Student: The target is the Fe-S cluster assembly protein HesB from Actinomycetes: MLQLTENATTIVRSISEQSQGAGLRLASNAEPDGALSAALVPTAEAEDQVIEQEGARVFLDQGAAAELDDKILDAGMDASGNVQFGISQQG

The starting antibody Fv, numbered sequentially along each chain, is: VH: EVQLVQSGAEVKKPGESLKISCKGSGYGSNAYKIGWVRQMPGKGLEWMGDIALIYSKTYYSEKFKVQVTISADKSISTAYLQWSSLKASDTAMYYCARTNQITNTGYEYWGQGTLVTVSS VL: DIVMTQTPLSLSVTPGQPASISCRSSQSLVDSNGKTKLHWYLQKPGQSPQLLIYEASNRYEGVPDRFSGSGSGTDFTLKISRVEAEDVGVYYCMQMLQLPHTFGQGTKVEIK

Folding the sequences together gives this model.
């Protein structure tokens, strides 16, 4: 199961806190290279894995759930105020 | 549906203060930046700055940093652009625009613009 | 500051003919994730700007497929395969790679 750092939890909670059911959706619908996509959504899709950690909601489609099962999601803000996510291995 | 609605046109004299607003739906997620863009009469677009709502952090073009203040009130989904002392050279159209802090794929939504006229 | 240079600054096109607008940046617009932070906007007469193309080549939702973007690094092109009357206005490229974000000078497209 994907785990979130404290930084990622804080950022994703800010997405979730203004609407019941809202969260960050990660999907493996990427074109040729299989990259993950990220979107703010008002609710999970029916077959998404739902990860809830301290008020932060992350939704994973089937491909993302498989790819991220042993990973840690981290997040921060860059110099321009954009959110940057990082993926690492669970210990 | 995302809409950005700006406050109405302003006619002011040099030295007066002014605060214009940009109200939007969808500020509730707080994962957006609201940018301000100036267009002087007959001229192109100039980026003035952004406010990134997750931590309410502001970013300014150096050209505008001491000229204006950018702020937001998340409780009413409203961003602001403010002058403490207007000059005639501030006469322009001012647009607000929104980009997603997470996907950051450009300014997807724009307000209708606020015309500011500063003259004696 | 990243300087954005558009050519031409004005373009007069016969309806139904193609149009092409060039945008050059003073440095690469590719970010650390491999994304090209170059966006194209159209400002129709009397209207707010609207997003056409994001990250150099992706059409925004609702944008007709006669619009396409290409290029990488520092050289970018917006193409309109067949210009229609509603395509008139000023086209801007914009970089959002680094602060300050900067626009090109704009390219005015007219029907002749």
């Amino acid at each position: 199961m994907l785990q979130l750092t404290e930084n990622a939890t804080t950022i994703v909670r800010s997405i979730s806190e203004q609407s019941q059911g809202a969260g960050l959706r990660l999907a493996s619908n990427a074109e040729p290279d299989g990259a993950l996509s990220a979107a703010l959504v008002p609710t999970a899709e029916a077959e998404d894995q739902v990860i809830e950690q301290e008020g932060a909601r992350v939704f994973l489609d089937q491909g993302a759930a498989a790819e991220l099962d042993d990973k840690i999601l981290d997040a921060g803000m860059d110099a321009s105020g954009n959110v940057q996510f990082g993926i690492s291995q669970q210990g | 549906e995302v809409q950005l609605v700006q406050s109405g046109a302003e006619v002011k004299k040099p030295g007066e203060s002014l605060k214009i607003s940009c109200k939007g739906s969808g500020y509730g997620s707080n994962a957006y930046k609201i940018g301000w863009v100036r267009q002087m009469p007959g001229k192109g677009l100039e980026w003035m700055g952004d406010i990134a709502l997750i931590y309410s952090k502001t970013y300014y073009s150096e050209k505008f940093k001491v000229q204006v203040t950018i702020s937001a009130d998340k409780s009413i989904s409203t961003a602001y652009l403010q002058w403490s002392s207007l000059k005639a050279s501030d006469t322009a159209m001012y647009y607000c625009a929104r980009t997603n802090q997470i996907t950051n794929t450009g300014y997807e939504y724009w307000g209708q613009g606020t015309l500011v006229t500063v003259s004696s | 500051d990243i300087v954005m240079t558009q050519t031409p600054l004005s373009l007069s096109v016969t309806p139904g003919q193609p149009a092409s607008i060039s945008c050059r940046s003073s440095q690469s617009l590719v970010d650390s994730n491999g994304k090209t932070k170059l966006h194209w906007y159209l400002q129709k007469p009397g209207q707010s700007p609207q997003l056409l193309i994001y990250e150099a080549s992706n059409r925004y939702e609702g944008v007709p497929d006669r619009f396409s973007g290409s290029g990488s690094g520092t050289d970018f092109t917006l193409k309109i395969s067949r210009v229609e009357a509603e395509d008139v206005g000023v086209y801007y490229c914009m970089q959002m790679l680094q602060l300050p974000h900067t626009f090109g000078q704009g390219t005015k497209v007219e029907i002749k």

Tutor: All structures and binding effects here are model predictions, so experiments might show something different.

Student: What happens with heavy Y32F + heavy K33R?

Tutor: This mutant comes out far behind the starting design, our first reference, in the prediction. Heavy K33 hydrogen-bonds to target N82 and the backbone of target S80, while heavy Y32 has no stable contact. Arginine may fit that spot poorly, but the mutant cannot be placed reliably, so neither mutation takes the blame alone.

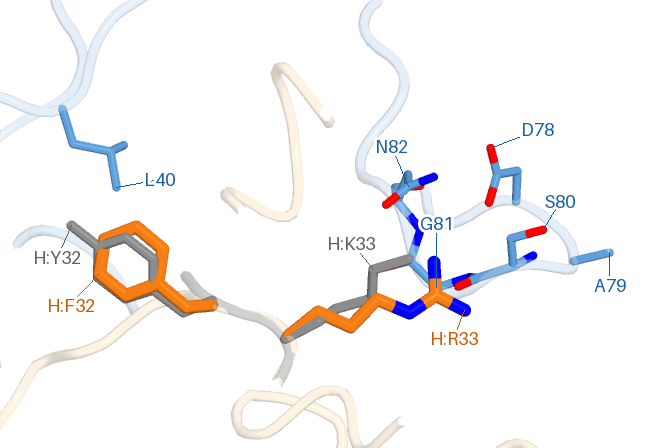
Heavy Y32F + heavy K33R overlaid on the reference pose, with old side chains gray, new ones orange, and target residues, including L40, S80 and N82, blue. Only one of the repeated predictions is pictured each time, with dashes for its possible hydrogen bonds; only those that persist from model to model count as bonds in the text.

Student: And heavy Y59H + heavy Q101F?

Tutor: It underperforms badly in silico. Heavy Y59 lies against target A79, S80 and G81, and both it and heavy Q101 hydrogen-bond to the backbone of target G81. Phenylalanine cannot make glutamine's side-chain bond, which may matter, though the new contacts are uncertain.

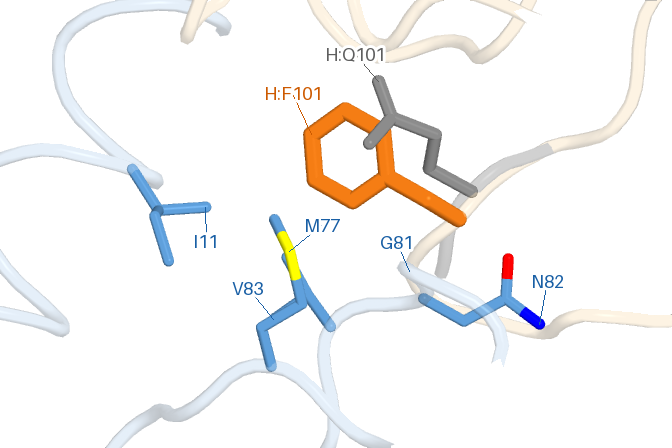
Heavy Q101F with target I11, M77, G81, N82 and V83.

Student: What about heavy A52Q + heavy I102R?

Tutor: That pair is expected to hurt greatly. Heavy I102, in CDR-H3, nestles among hydrophobic target residues I15, L24, L40, V83 and F85, while heavy A52 only grazes target M77 and G81. No dependable binding mode emerges. Burying a charge in that patch is probably costly, and the glutamine could add crowding.

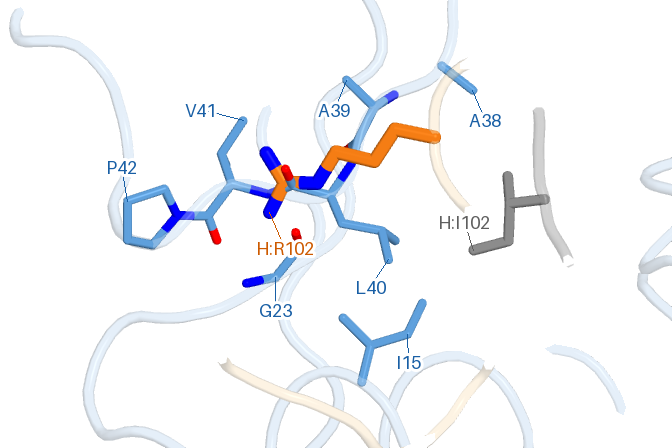
Heavy I102R overlaid on the reference pose, with target I15, A38, A39 and L40.

Student: How does heavy Y32I + heavy Y59N fare?

Tutor: By the score it is far inferior, and its position on the target is unresolved. Asparagine probably cannot cover the target's A79 to G81 turn as the tyrosine ring does. Heavy Y32 makes no lasting contact in the reference, but it might support CDR-H1.

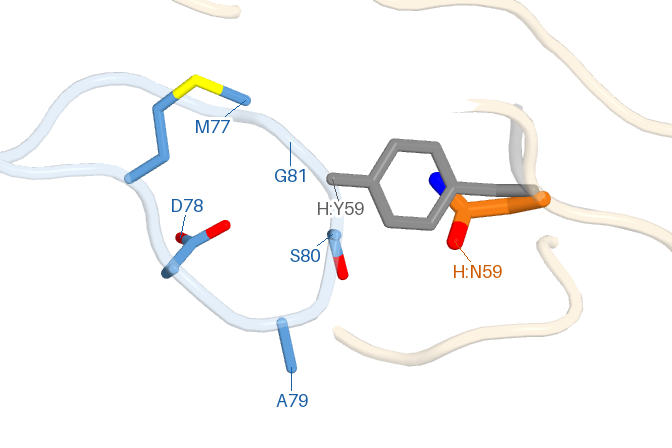
Heavy Y59N overlaid on the reference pose, with target M77 through G81.

Student: What does heavy K57E + light H101Y do?

Tutor: It comes out ahead in the prediction and becomes the reference. Heavy 57, in CDR-H2, has no persistent contact with either charge. Light H101, in CDR-L3, brushes target S80, and the larger tyrosine brushes target N82 too. Such faint contacts do not really explain the gain.

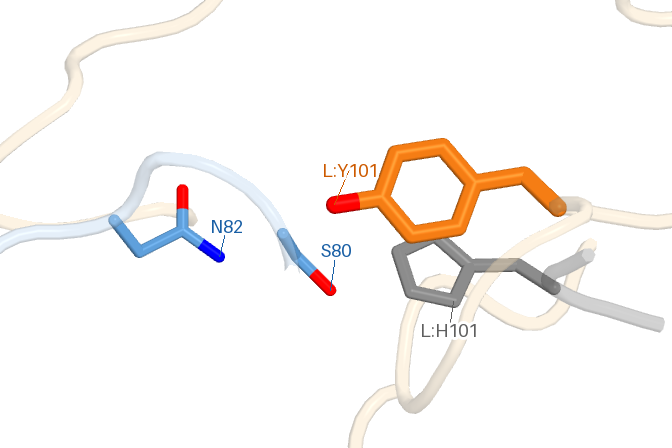
Light H101Y with target S80 and N82.

Student: From there, heavy S29F + heavy Y55F?

Tutor: The mutant underperforms in silico. Heavy 29 goes from resting against target Q18 to bonding with it through the heavy backbone. Heavy F55 keeps tyrosine's contacts with target T10 and M77 and adds target I11, but heavy I54 loses target M77 as neighbouring contacts shift. This mixed exchange gives no clear cause.

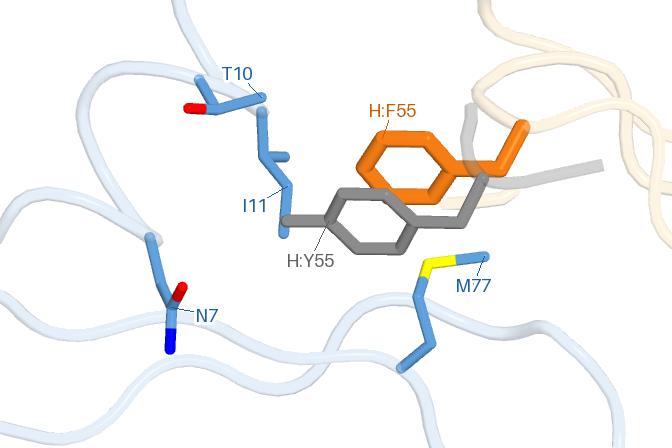
Heavy Y55F with target N7, T10, I11 and M77.

Student: How about heavy Y59W + heavy N104R?

Tutor: These mutations are expected to hurt severely. In the reference, heavy Y59 meets target S80 and G81, and heavy N104 meets target N82. Both replacements are bulkier and may crowd this turn, though there is no trustworthy arrangement of the mutant to confirm it.

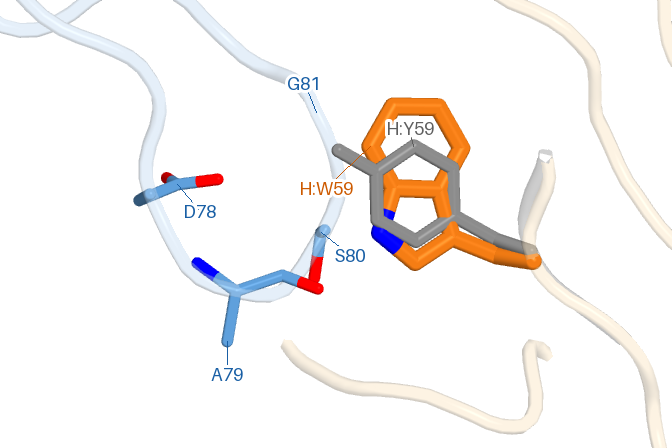
Heavy Y59W overlaid on the reference pose, with target D78 through G81.

Student: And heavy G28F + heavy N100D?

Tutor: This one outperforms the reference in silico, so both mutations carry forward. Heavy F28 lightly touches target Q18, where glycine had no regular partner, and heavy 100 trades a glancing contact with target L40 for one with target N82. Heavy I102 gains target A38, while heavy I54 loses target M77. The benefit may come from how the loops settle.

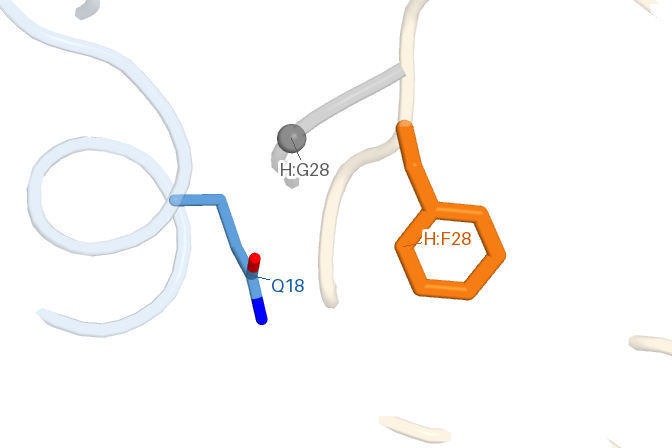
Heavy G28F with target Q18, the old binder overlaid on the new pose.

Student: What comes of heavy Q101N + light L99A?

Tutor: It falls far behind in the prediction. Heavy N101 still bonds to the backbone of target G81 and V83, but glutamine's backbone-to-backbone bond with target V83 is gone. Light A99 stays against target S80 and adds a bond through its own backbone. Elsewhere, heavy N104 loses target N82 and heavy Y55 loses target T10. Perhaps the shorter amide pulls CDR-H3 out of line with the target strand, though the smaller light-chain residue could contribute.

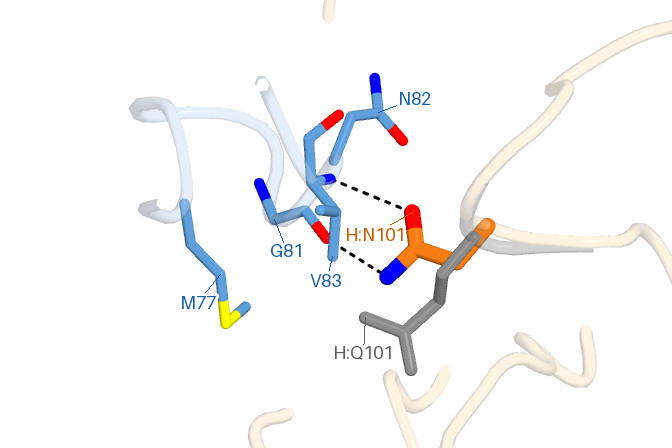
Heavy Q101N with target M77, G81, N82 and V83.

Student: What about heavy S56T + heavy E108D?

Tutor: It is superior by the score and takes over as the reference. Neither position holds a target contact before or after. Yet heavy S29 gains a hydrogen bond to the backbone of target I15, and heavy N30 gains one to target E17. These conservative mutations may act indirectly, adjusting how CDR-H1 meets the end of the target helix.

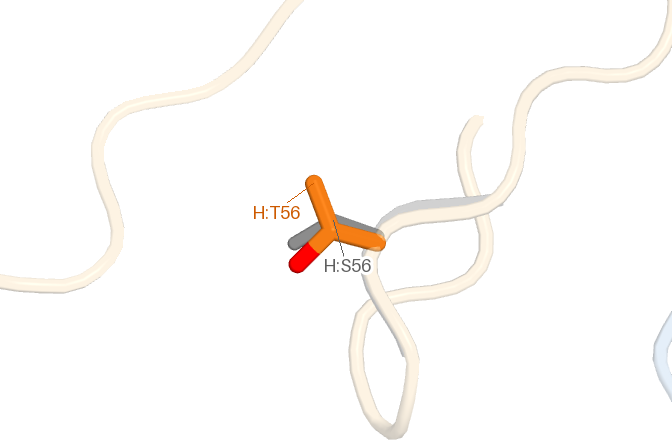
Heavy S56T, with no target residue near enough to draw.

Student: How does heavy Y55F + light Y60F compare?

Tutor: The prediction puts it behind. Heavy F55 adds target I11 and S14 to its contacts, and light 60 stays off the interface. However, the newly gained bonds from heavy S29 and N30 disappear, as does a contact between heavy Y32 and target L40. More contact with the helix apparently does not compensate.

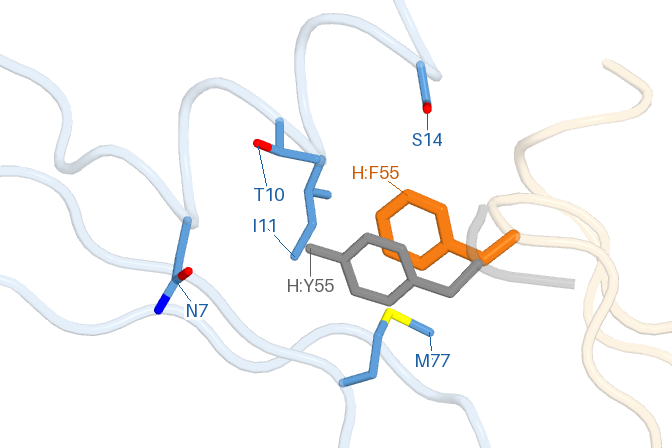
Heavy Y55F with target N7, T10, I11, S14 and M77.

Student: What if heavy S29F + heavy Y55F is made on this reference?

Tutor: Now it comes out about level in the prediction, and the reference stays. Heavy F29 gives up serine's hold on target I15, and heavy N30 loses target E17. Meanwhile heavy F28 and I54 pick up target I15, and heavy F55 again adds target I11 and S14. Heavy F28, absent when this pair underperformed, may cushion the loss.

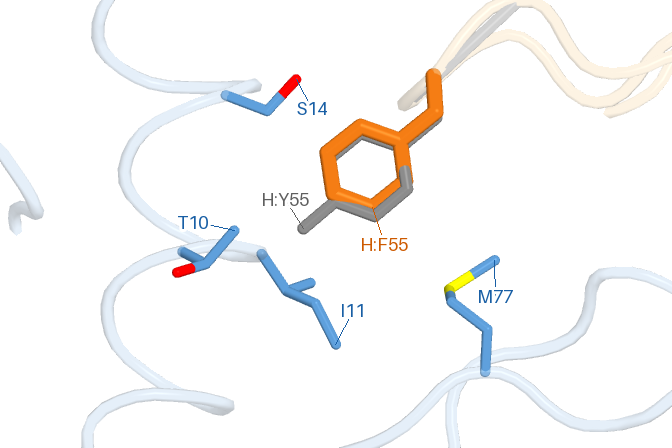
Heavy Y55F with target T10, I11, S14 and M77, the old binder overlaid on the new pose.

Student: And heavy Y55F + heavy T99V?

Tutor: That combination is expected to hurt. Heavy 99 has no sustained contact as either residue. Heavy F55 gains target I11, but heavy I54 loses it, and the CDR-H1 bonds to target I15 and E17 vanish. Those losses plausibly outweigh the ring's new contact.

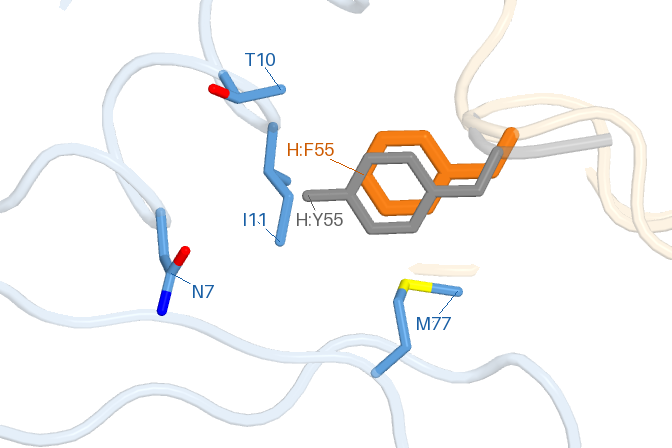
Heavy Y55F with target N7, T10, I11 and M77.

Student: What does heavy S29F + light Y60F give?

Tutor: It roughly ties by the score and is not kept. Neither new phenylalanine engages the target consistently. The bonds to target I15 and E17 go, while heavy F28 and I54 move against target I15, and heavy I54 reaches target L40. Hydrophobic contact may be replacing polar contact about evenly.

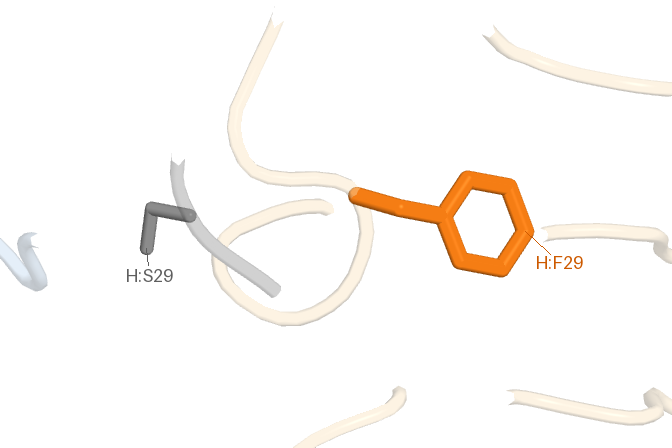
Heavy S29F, the old binder overlaid on the new pose, with no target residue in drawing range.

Student: And heavy S29F + heavy T99V?

Tutor: In silico it performs much like the reference, which stands. Heavy F29 lets go of target I15, heavy F28 and I54 again take it up, and heavy V99 has no firm contact. Heavy T99V and light Y60F each tie alongside heavy S29F but underperform alongside heavy Y55F. That casts suspicion on heavy Y55F, although it never appears alone.

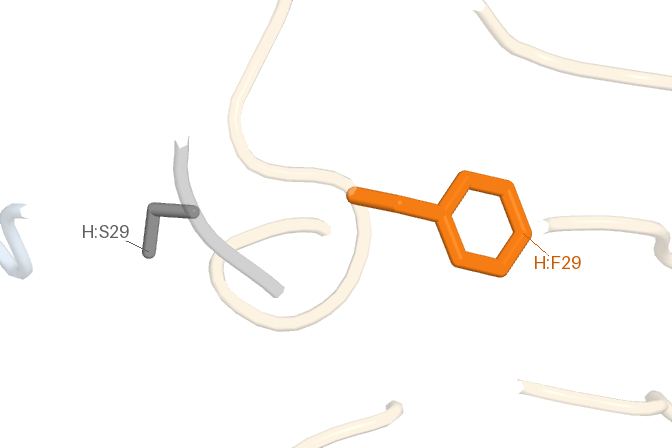
Heavy S29F, with the old binder laid over the new pose and no target residue close enough to show.

Student: What happens with heavy Q101D + light Y101L?

Tutor: It underperforms by a wide margin in silico, with no convincing placement. Aspartate is shorter than glutamine and cannot donate its side-chain hydrogen bond, so it probably suits the backbone of target G81 poorly. Light Y101 only skims target S80 and N82, but its replacement may matter too.

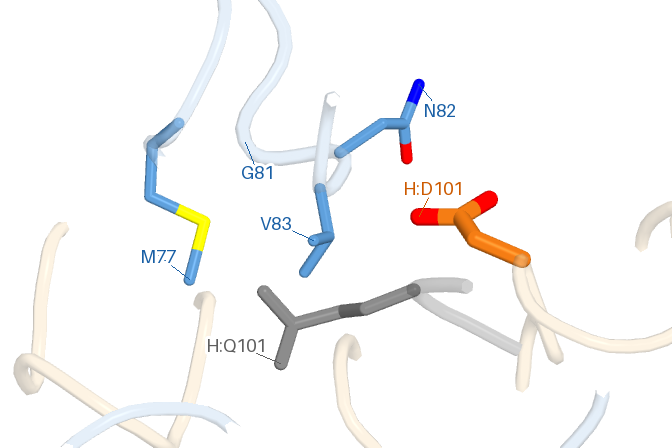
Heavy Q101D overlaid on the reference pose, with target M77, G81, N82 and V83.

Student: Which design is best overall?

Tutor: The one carrying heavy K57E + light H101Y, heavy G28F + heavy N100D, and heavy S56T + heavy E108D. It comes out far ahead of the start in the prediction, with moderate confidence in its modelled interface. Its sequence is: VH: EVQLVQSGAEVKKPGESLKISCKGSGYFSNAYKIGWVRQMPGKGLEWMGDIALIYTETYYSEKFKVQVTISADKSISTAYLQWSSLKASDTAMYYCARTDQITNTGYDYWGQGTLVTVSS VL: DIVMTQTPLSLSVTPGQPASISCRSSQSLVDSNGKTKLHWYLQKPGQSPQLLIYEASNRYEGVPDRFSGSGSGTDFTLKISRVEAEDVGVYYCMQMLQLPYTFGQGTKVEIK

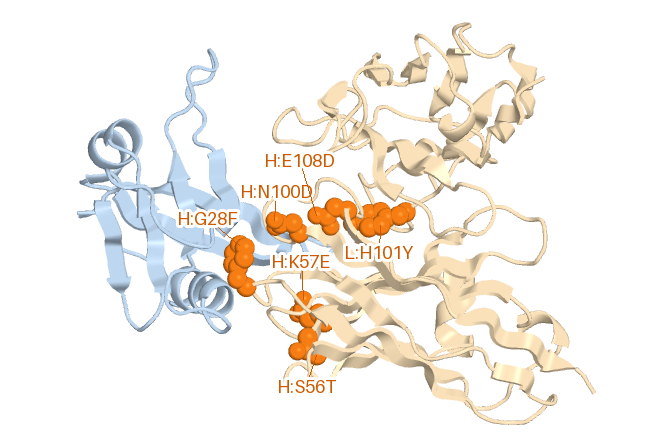
The whole final complex, with the target pale blue, the binder pale orange, and side chains that differ from the start as orange spheres.

Student: So what does this target want from a binder?

Tutor: The predictions favor a close polar fit along target S80 to V83. That means lysine at heavy 33 bonding to target S80 and N82, and glutamine at heavy 101 reaching target G81 while pairing backbones with target V83. Heavy Y59, heavy N104 and light L99 line the same stretch.

They also favor a hydrophobic side chain, here isoleucine, at heavy 102 against target I15, V83 and F85, with heavy I54 and Y55 along the helix and heavy Y32 against target L40. Small polar residues at heavy 29 and 30 bond to target I15, E17 and Q18, though heavy 29 tolerates phenylalanine in the final background.

The predicted gains come from positions with little or no direct contact. Since the mutations all come in pairs, single-residue lessons are inferences. Still, the predictions favor varying the periphery while avoiding charge at heavy 102, extra bulk around the target's S80 turn, and replacements for heavy K33, Y55, Y59 or Q101.